Redesigning a minibinder against a bacterial HEPN domain-containing protein

The target was a bacterial HEPN domain-containing protein: MDELVDYRLDSAKEKLESAKILLDNEHYKDSIGRSYYAIFSAVRAVLAKDAVDFAKHAGVISYFQREYIKTGIFDKKYSTYLQEAFQIRNNCDYNDFYIVAKADAEEQYARAVEYYDAVKMYLTQGK

The starting binder was: EMTEQELFNKIYFIEFPAINVFTDEEWEEGIKFAEEYGGVFDKMMEEWEREEDEILRELLGER

Here is the predicted structure of the unmutated complex.
């Protein structure tokens, strides 16, 4: 149980490192996508604590929203962060006129770091 | 017959509902729908990851 949690937290951290590399090299769209994937990995670490997993991305997110955000365990802003990270990355593919600015990628990276830190604190408290 | 955009919008609404929009039963139905039809998001994520990995490989390609 703790081993899978730690593995997924480490995976999230690695994705943040990759998001930073992409950001620093002006690949803003791809940095945003990797930042979202870091958040997703952190969410899966929380689900690992419950010994729960879903085959599909949408199931993972829906479970986390219902069990952790709707309940108040995580602040509602983390639902907003998740939603906006996904939406901005998706806009890059479906809106021909959408231009990703450096500031957008910087904000999404910072939010992903905050998300990771909150998840890590939750998972390491209450031993 | 649901278009890809309509399917995307329905799954998106299930994942990111306004707080307290759904009853517990509606949540359960939404999760079942997401598990059955949510593969569109997984496919998108795989494409994103592939693009990102290609760029990272080039940036770190001296490995």
């Amino acid at each position: 149980m703790d081993e899978l949690v730690d593995y997924r937290l480490d995976s999230a951290k690695e994705k943040l490192e990759s998001a930073k590399i992409l950001l620093d090299n002006e690949h803003y769209k791809d940095s945003i996508g990797r930042s979202y994937y870091a958040i997703f990995s952190a969410v899966r670490a929380v689900l690992a604590k419950d010994a729960v997993d879903f085959a599909k991305h949408a199931g993972v997110i829906s479970y986390f929203q219902r069990e952790y955000i709707k309940t108040g365990i995580f602040d509602k802003k983390y639902s907003t962060y998740l939603q906006e990270a996904f939406q901005i990355r998706n806009n890059c593919d479906y809106n021909d006129f959408y231009i990703v600015a450096k500031a957008d990628a910087e904000e999404q990276y910072a939010r992903a770091v905050e998300y990771y830190d909150a998840v890590k604190m939750y998972l390491t408290q209450g031993k | 017959e649901m278009t890809e955009q309509e399917l995307f919008n329905k799954i998106y609404f299930i994942e990111f509902p306004a707080i307290n929009v759904f009853t517990d039963e509606e949540w359960e139905e939404g999760i079942k729908f997401a598990e059955e039809y949510g593969g569109v998001f997984d496919k998108m994520m795989e494409e994103w990851e592939r693009e990102e990995d290609e760029i990272l490989r080039e940036l770190l390609g001296e490995r």

All structures and binding changes described here were computed predictions, not experimental observations.

Trial 1. Together, the binder replacements Glu15Met, Asn20Asp and Glu52Gly boosted predicted affinity. Met15 gave up a hydrogen bond to target His57 but stayed against target Ala58 and Ile61, a nonpolar patch that may suit methionine better than a charged glutamate. Asp20 found no steady partner, and Gly52 lost a salt bridge to target Arg34. No single replacement could be credited, and all three went into the parent sequence, the best design so far and the base for the next trial.

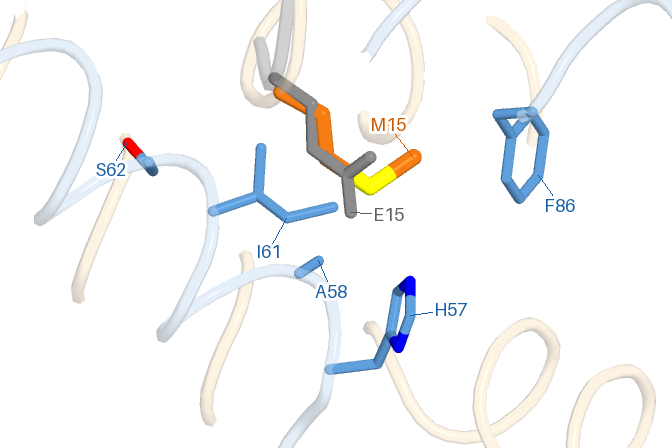
Glu15Met, with the old side chain in gray, the new one in orange, and target His57, Ala58, Ile61, Ser62 and Phe86 in blue. These views use one predicted model apiece and draw its polar contacts as dashes; the text goes by what most predictions agree on, which may be fewer bonds.

Trial 2. Phe16Arg, Asp24Asn and Glu35Leu were predicted to leave the binder far less able to bind. No reliable complex emerged, so only the old contacts offered clues. Phe16 had rested on target Ile61, Leu82, Gln83 and Phe86, Asp24 had paired with target Lys70, and Glu35 had hydrogen-bonded to the target backbone. Each replacement removed the chemistry behind those interactions, so any could have contributed.

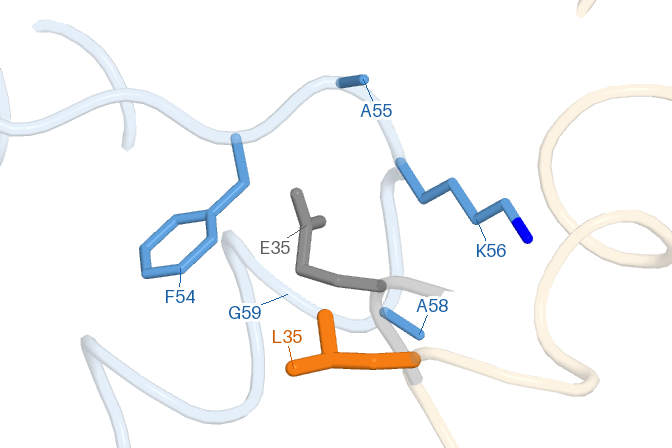
Glu35Leu beside target Phe54, Ala55, Lys56, Ala58 and Gly59.

Trial 3. Versus the parent sequence, Tyr12Leu was predicted to be the weaker binder. Leucine still touched target Phe86 but could not make the tyrosine's hydrogen bonds to target Gln83 and Gln87. This suggested that the site rewards a polar group as well as hydrophobic bulk.

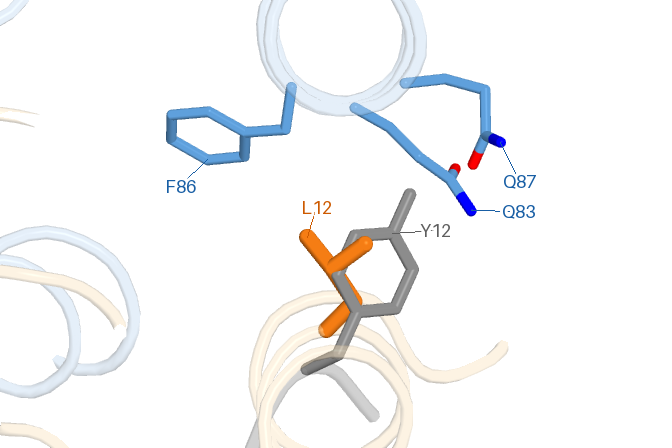
Tyr12Leu with target Gln83, Phe86 and Gln87.

Trial 4. Glu35Lys with Ile55Leu compromised computed affinity. Lys35 lost the glutamate's hydrogen bonds to the backbone of target Ala55 and Lys56, plausibly because an amine cannot stand in for a carboxylate as an acceptor. Leu55 kept target His27 and Asp30 but lost target Leu22. The two effects could not be separated.

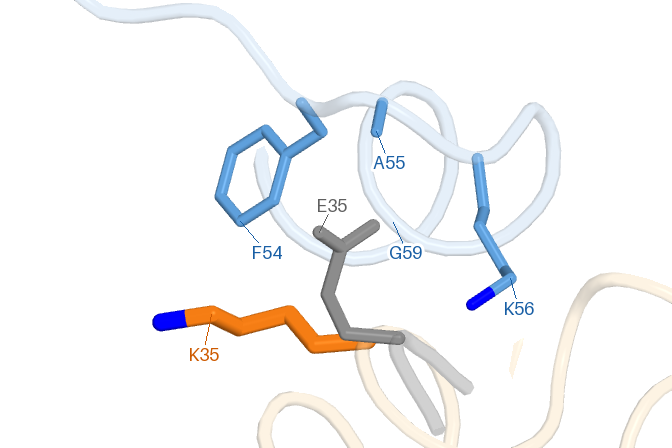
Glu35Lys beside target Phe54, Ala55, Lys56 and Gly59.

Trial 5. Glu28Asp and Glu35Thr were expected to leave the binder about as able to bind as before. Asp28 preserved the salt bridge to target Arg66. Thr35 kept only a main-chain hydrogen bond to target Lys56, but new main-chain bonds from binder Ile14 and Glu36 to target Ser62 and Lys56 may have compensated. The parent sequence was retained.

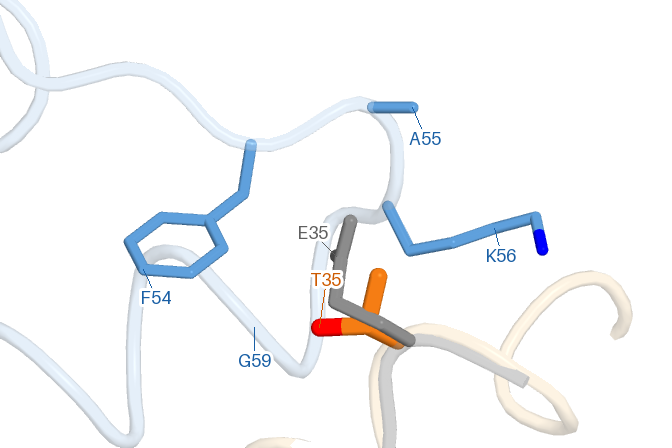
Glu35Thr with target Phe54, Ala55, Lys56 and Gly59.

Trial 6. Against the parent sequence, the Lys43Arg, Met44Leu and Ile55Val variant was modelled as the weaker binder. Position 43 had no stable contact either way, Leu44 settled against target Tyr94, and the shorter Val55 lost target Asp30. Binder Trp48 also came off target Phe86 and Asn90, so the cost may have been partly indirect.

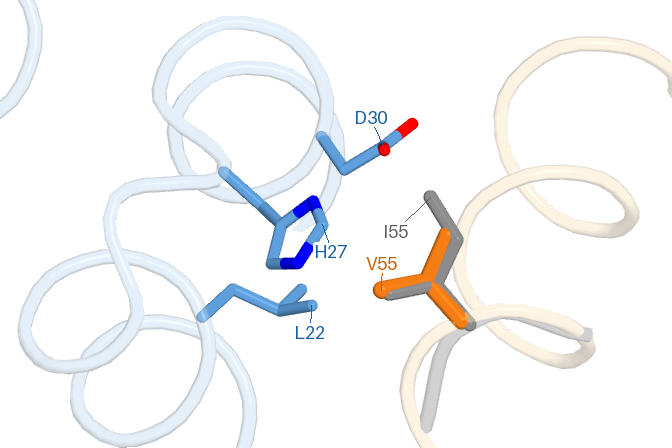
Ile55Val with target Leu22, His27 and Asp30.

Trial 7. Phe16Gln alone lowered predicted affinity. The phenylalanine, in the binder's first helix, had covered target Ile61, Leu82, Gln83 and Phe86, whereas glutamine reached only Gln83. A polar amide was probably a poor substitute for a broad ring on this mostly hydrophobic surface.

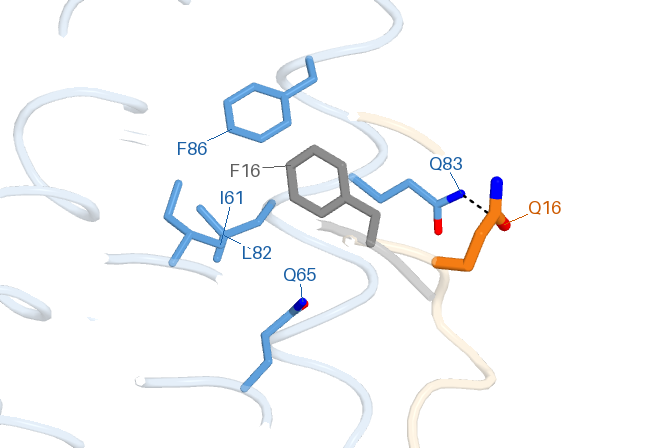
Phe16Gln among target Ile61, Leu82, Gln83 and Phe86.

Trial 8. Glu28Asp, Ala34Ser and Ile55Ala were predicted to leave the binder less able to bind. Asp28 still paired with target Arg66 and Ser34 still touched target Ala58, while Ala55 no longer reached target Leu22. Binder Trp48 also lost some packing and its hydrogen bond to target Asp93. The loss could not be pinned on one replacement.

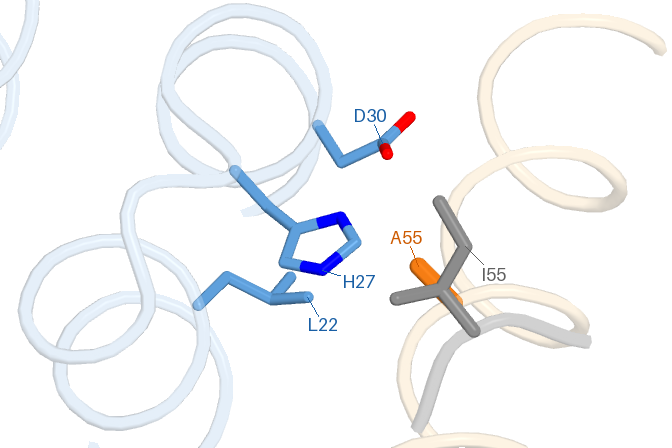
Ile55Ala beside target Leu22, His27 and Asp30.

Trial 9. Compared with the parent sequence, Met15Leu with Phe41Met was computed to be the weaker binder. Both kept their partners, with Leu15 adding target Ser62 and Met41 adding target His57 and Ala58. Binder Phe16 did lose target Phe86, but the contacts gave no clear explanation. Touching more residues was no guarantee of improvement.

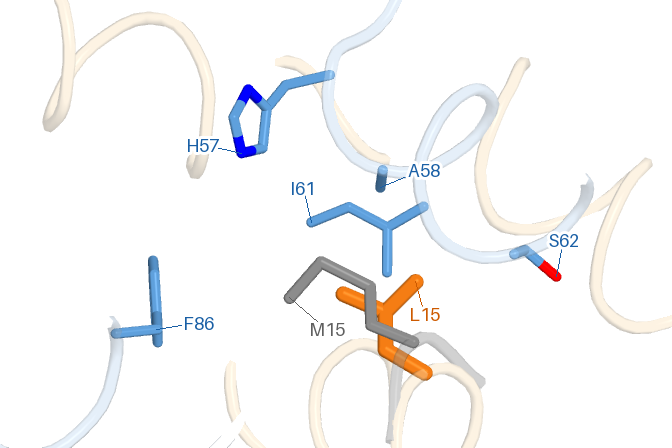
Met15Leu with target His57, Ala58, Ile61 and Ser62.

Trial 10. Ile55Ser largely spared predicted affinity. Serine gave up the isoleucine's packing against target Leu22, His27 and Asp30 and instead hydrogen-bonded to that aspartate. The trade appeared roughly even, which argued against blaming the earlier losses simply on reduced bulk here. The parent sequence kept Ile55.

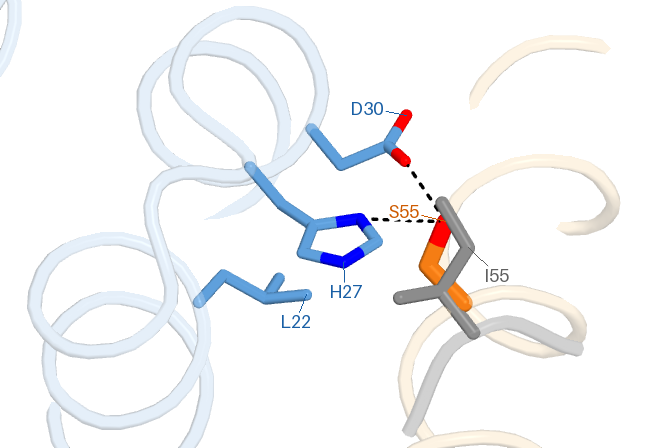
Ile55Ser with target Leu22, His27 and Asp30.

Trial 11. Versus the parent sequence, Phe41Tyr was the weaker binder in the predictions. The ring still lay against target Phe86, but binder Trp48 lost that same partner, and binder Glu51 lost its salt bridges to target Lys29 and Arg89. Accommodating the extra hydroxyl may have shifted the binder's second helix.

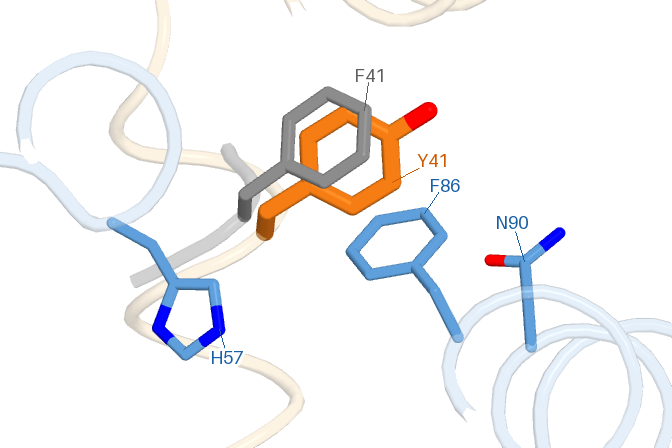
Phe41Tyr near target His57, Phe86 and Asn90.

Trial 12. Phe16Gln, Trp27Asn and Ile55Lys were expected to leave the binder far less able to bind. The variant could not be placed on the target with confidence. Phe16Gln alone had cost less, so the other replacements probably added damage, perhaps by removing the large Trp27 ring from target Gln65, Arg66 and Lys70.

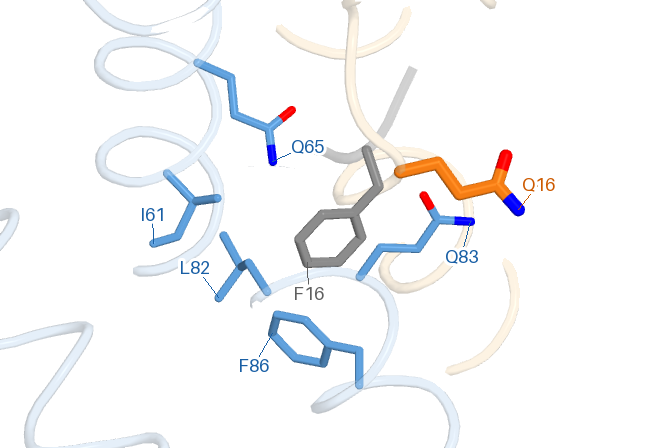
Phe16Gln with target Ile61, Gln65, Leu82, Gln83 and Phe86.

Trial 13. Glu35Asp with Glu47Arg boosted computed affinity. The shorter Asp35 kept the hydrogen bonds to the backbone of target Ala55 and Lys56 and added contact with target Gly59. Glu47 had lacked a steady partner, whereas Arg47 formed a salt bridge with target Asp93, despite the nearby positive charge of target Arg89. Either could have helped, and both entered the parent sequence.

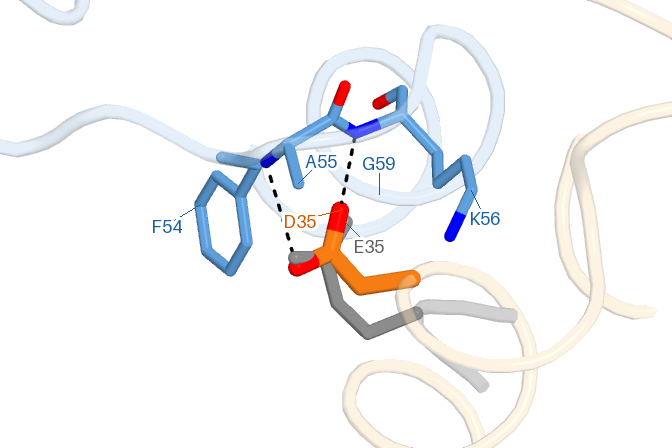
Glu35Asp beside target Phe54, Ala55, Lys56 and Gly59.

Trial 14. Ile11Arg and Phe16Ile were predicted to leave the binder far less able to bind. Ile11 had only grazed target Ala58, and Arg11 held no contact. Ile16 merely brushed target Phe86, and binder Tyr12 lost its hydrogen bonds to target Gln83 and Gln87. Hydrophobicity without the ring's reach seemed insufficient at position 16, although Arg11 may have shared the blame.

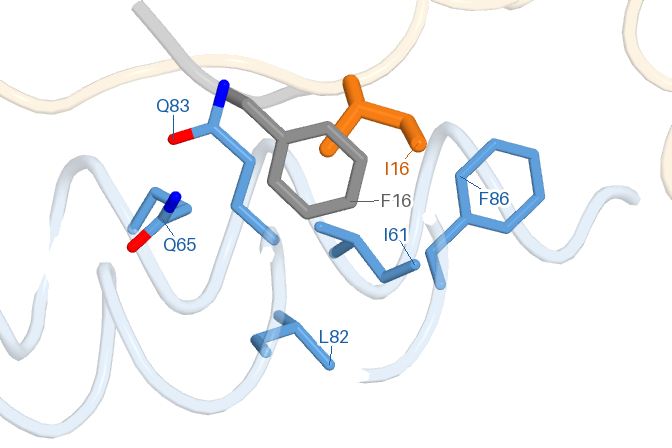
Phe16Ile among target Ile61, Leu82, Gln83 and Phe86.

Trial 15. Against the parent sequence, the Pro17Ser, Gly38Trp and Gly39Trp variant was modelled as a much weaker binder. Both glycines had lightly touched target Lys56. Trp38 now hydrogen-bonded to target His57 and pressed against target Ala58, Ile61 and Phe86, while Trp39 found no partner and Ser17 lost the proline's contact with target Gln65. Binder Trp27 and Ile31 lost contacts too, suggesting that the added bulk disturbed the seating of the second helix.

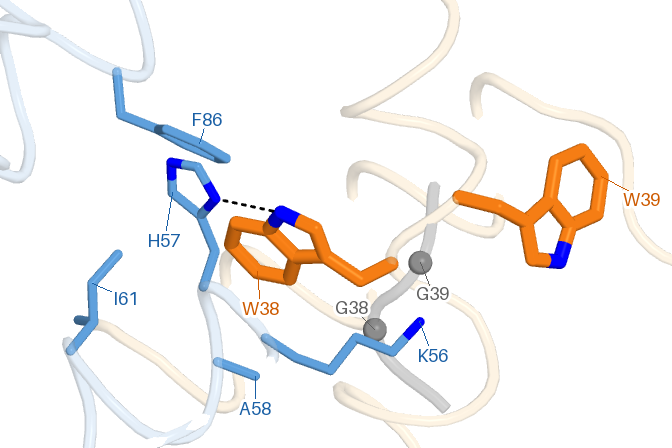
Gly38Trp and Gly39Trp with target Lys56, His57, Ala58, Ile61 and Phe86.

Trial 16. Met15Ser with Met44Phe severely compromised predicted affinity. Ser15 kept the main-chain hydrogen bond to target Gln65 but lost target Ala58 and Ile61, and binder Asp35 lost much of its packing. Position 44 made only glancing contact before and after, so the vacated nonpolar patch was the likelier cause, though it was not tested alone.

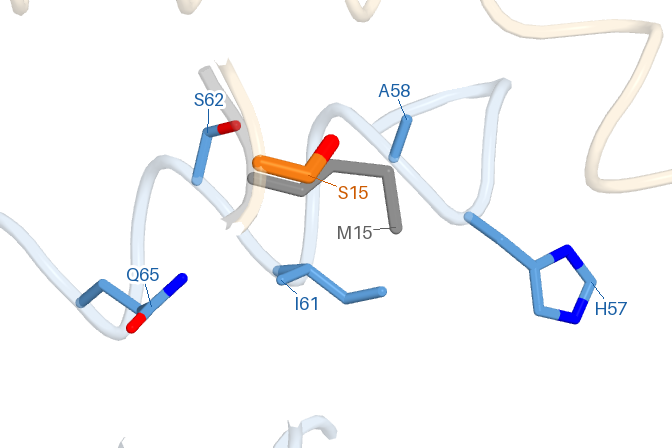
Met15Ser beside target Ala58, Ile61, Ser62 and Gln65.

Trial 17. Trp27Tyr and Phe41Leu were computed to leave the binder about equally able to bind. Tyr27 stayed on target Arg66 and exchanged target Gln65 and Lys70 for Ser62 and Tyr63. Leu41 kept the phenylalanine's contacts with target His57 and Phe86. Similar side-chain chemistry apparently sufficed in this pairing, but neither replacement was carried forward.

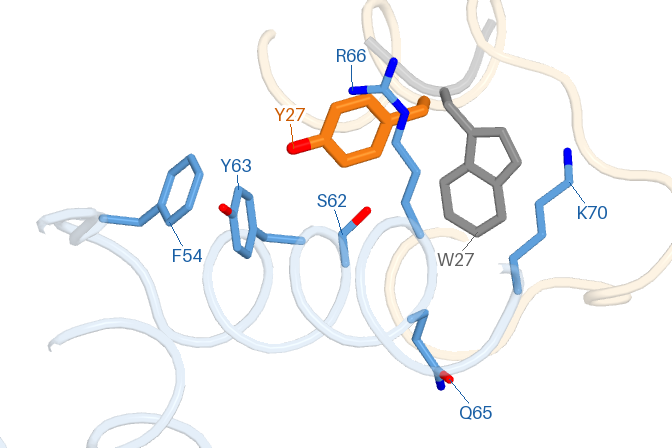
Trp27Tyr with target Ser62, Tyr63, Gln65, Arg66 and Lys70.

Trial 18. Versus the parent sequence, Pro17Glu was predicted to be a far stronger binder. Proline had rested on target Gln65, whereas glutamate hydrogen-bonded to target Gln83. In the adjoining binder loop, Ile19 gained target Ile69 and Lys70, and Asp20 formed a salt bridge with target Lys76. Removing a helical proline may also have eased the backbone, although Ser17 had not rescued the variant in trial 15. Glu17 joined the parent sequence.

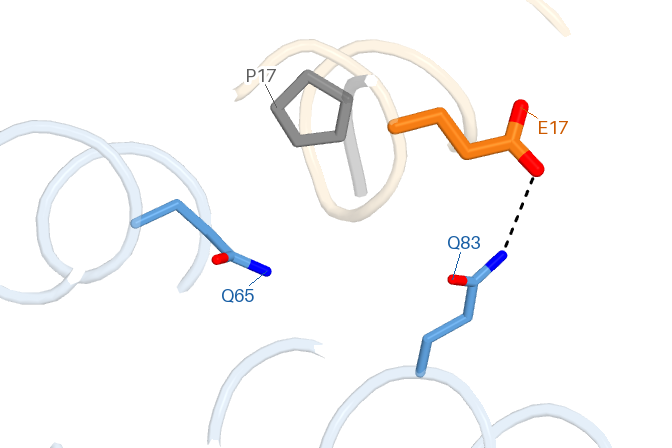
Pro17Glu with target Gln65 and Gln83.

Trial 19. Ile11Lys, Asp35Asn and Phe41Trp sharply reduced predicted affinity. Lys11 had no lasting contact, and the neutral Asn35 lost the aspartate's hydrogen bonds to target Ala55 and Lys56. The larger Trp41 spread onto target His57 and Ala58, while binder Met15 lost that alanine and binder Tyr12 lost target Gln83 and Phe86. Crowding and the missing carboxylate may both have mattered, and the parent sequence stood.

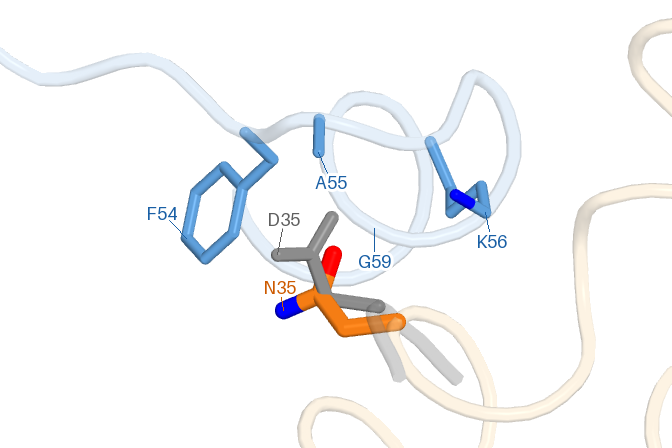
Asp35Asn beside target Phe54, Ala55, Lys56 and Gly59.

The best design overall came from trial 18 and carried Glu15Met, Pro17Glu, Asn20Asp, Glu35Asp, Glu47Arg and Glu52Gly. It had a confidently modelled interface and was predicted to bind far better than the starting binder.

Its sequence was: EMTEQELFNKIYFIMFEAIDVFTDEEWEEGIKFADEYGGVFDKMMERWEREGDEILRELLGER

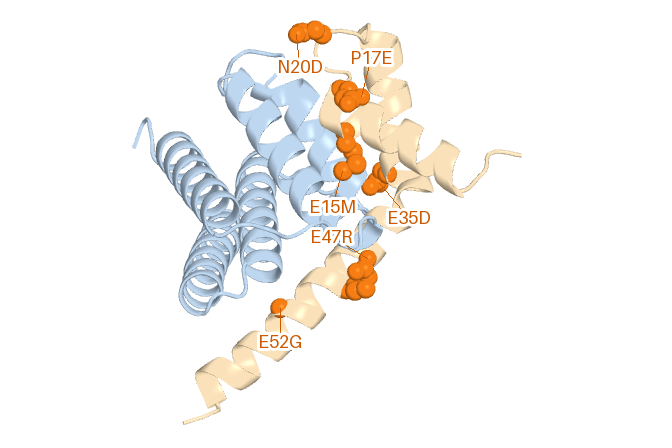
The whole final complex, with the target in pale blue, the binder in pale orange and the side chains that differ from the start as orange spheres.

In the binder's first helix, the predictions favored nonpolar cover for target Ala58, Ile61, Leu82 and Phe86, supplied by a long, flexible Met15 and an aromatic Phe16. Beside that patch they favored hydrogen bonds, from binder Tyr12 to target Gln83 and Gln87 and from binder Glu17 to target Gln83. Single replacements supported the choices at positions 12, 16 and 17, whereas Met15 was only ever judged in combinations.

In the second helix, they favored a carboxylate at position 35 facing the backbone of target Ala55 and Lys56, with aspartate doing best when accompanied by Arg47 opposite target Asp93. Position 27 appeared to suit an aromatic ring, and position 41 a phenylalanine, with leucine tolerated alongside Tyr27. Binder Trp48 was never replaced, but its contacts with target Phe86, Asn90 or Asp93 slipped in several poorer variants. Position 55 accepted either isoleucine packing or a serine hydrogen bond.

The predictions disfavored leucine at binder position 12, glutamine at 16 and an added hydroxyl at 41. With less certainty, because other replacements came along, they also argued against isoleucine or arginine at 16, serine at 15, asparagine at 27, lysine, leucine or asparagine at 35, and tryptophan at 38, 39 or 41, where extra bulk seemed to displace contacts the binder already had.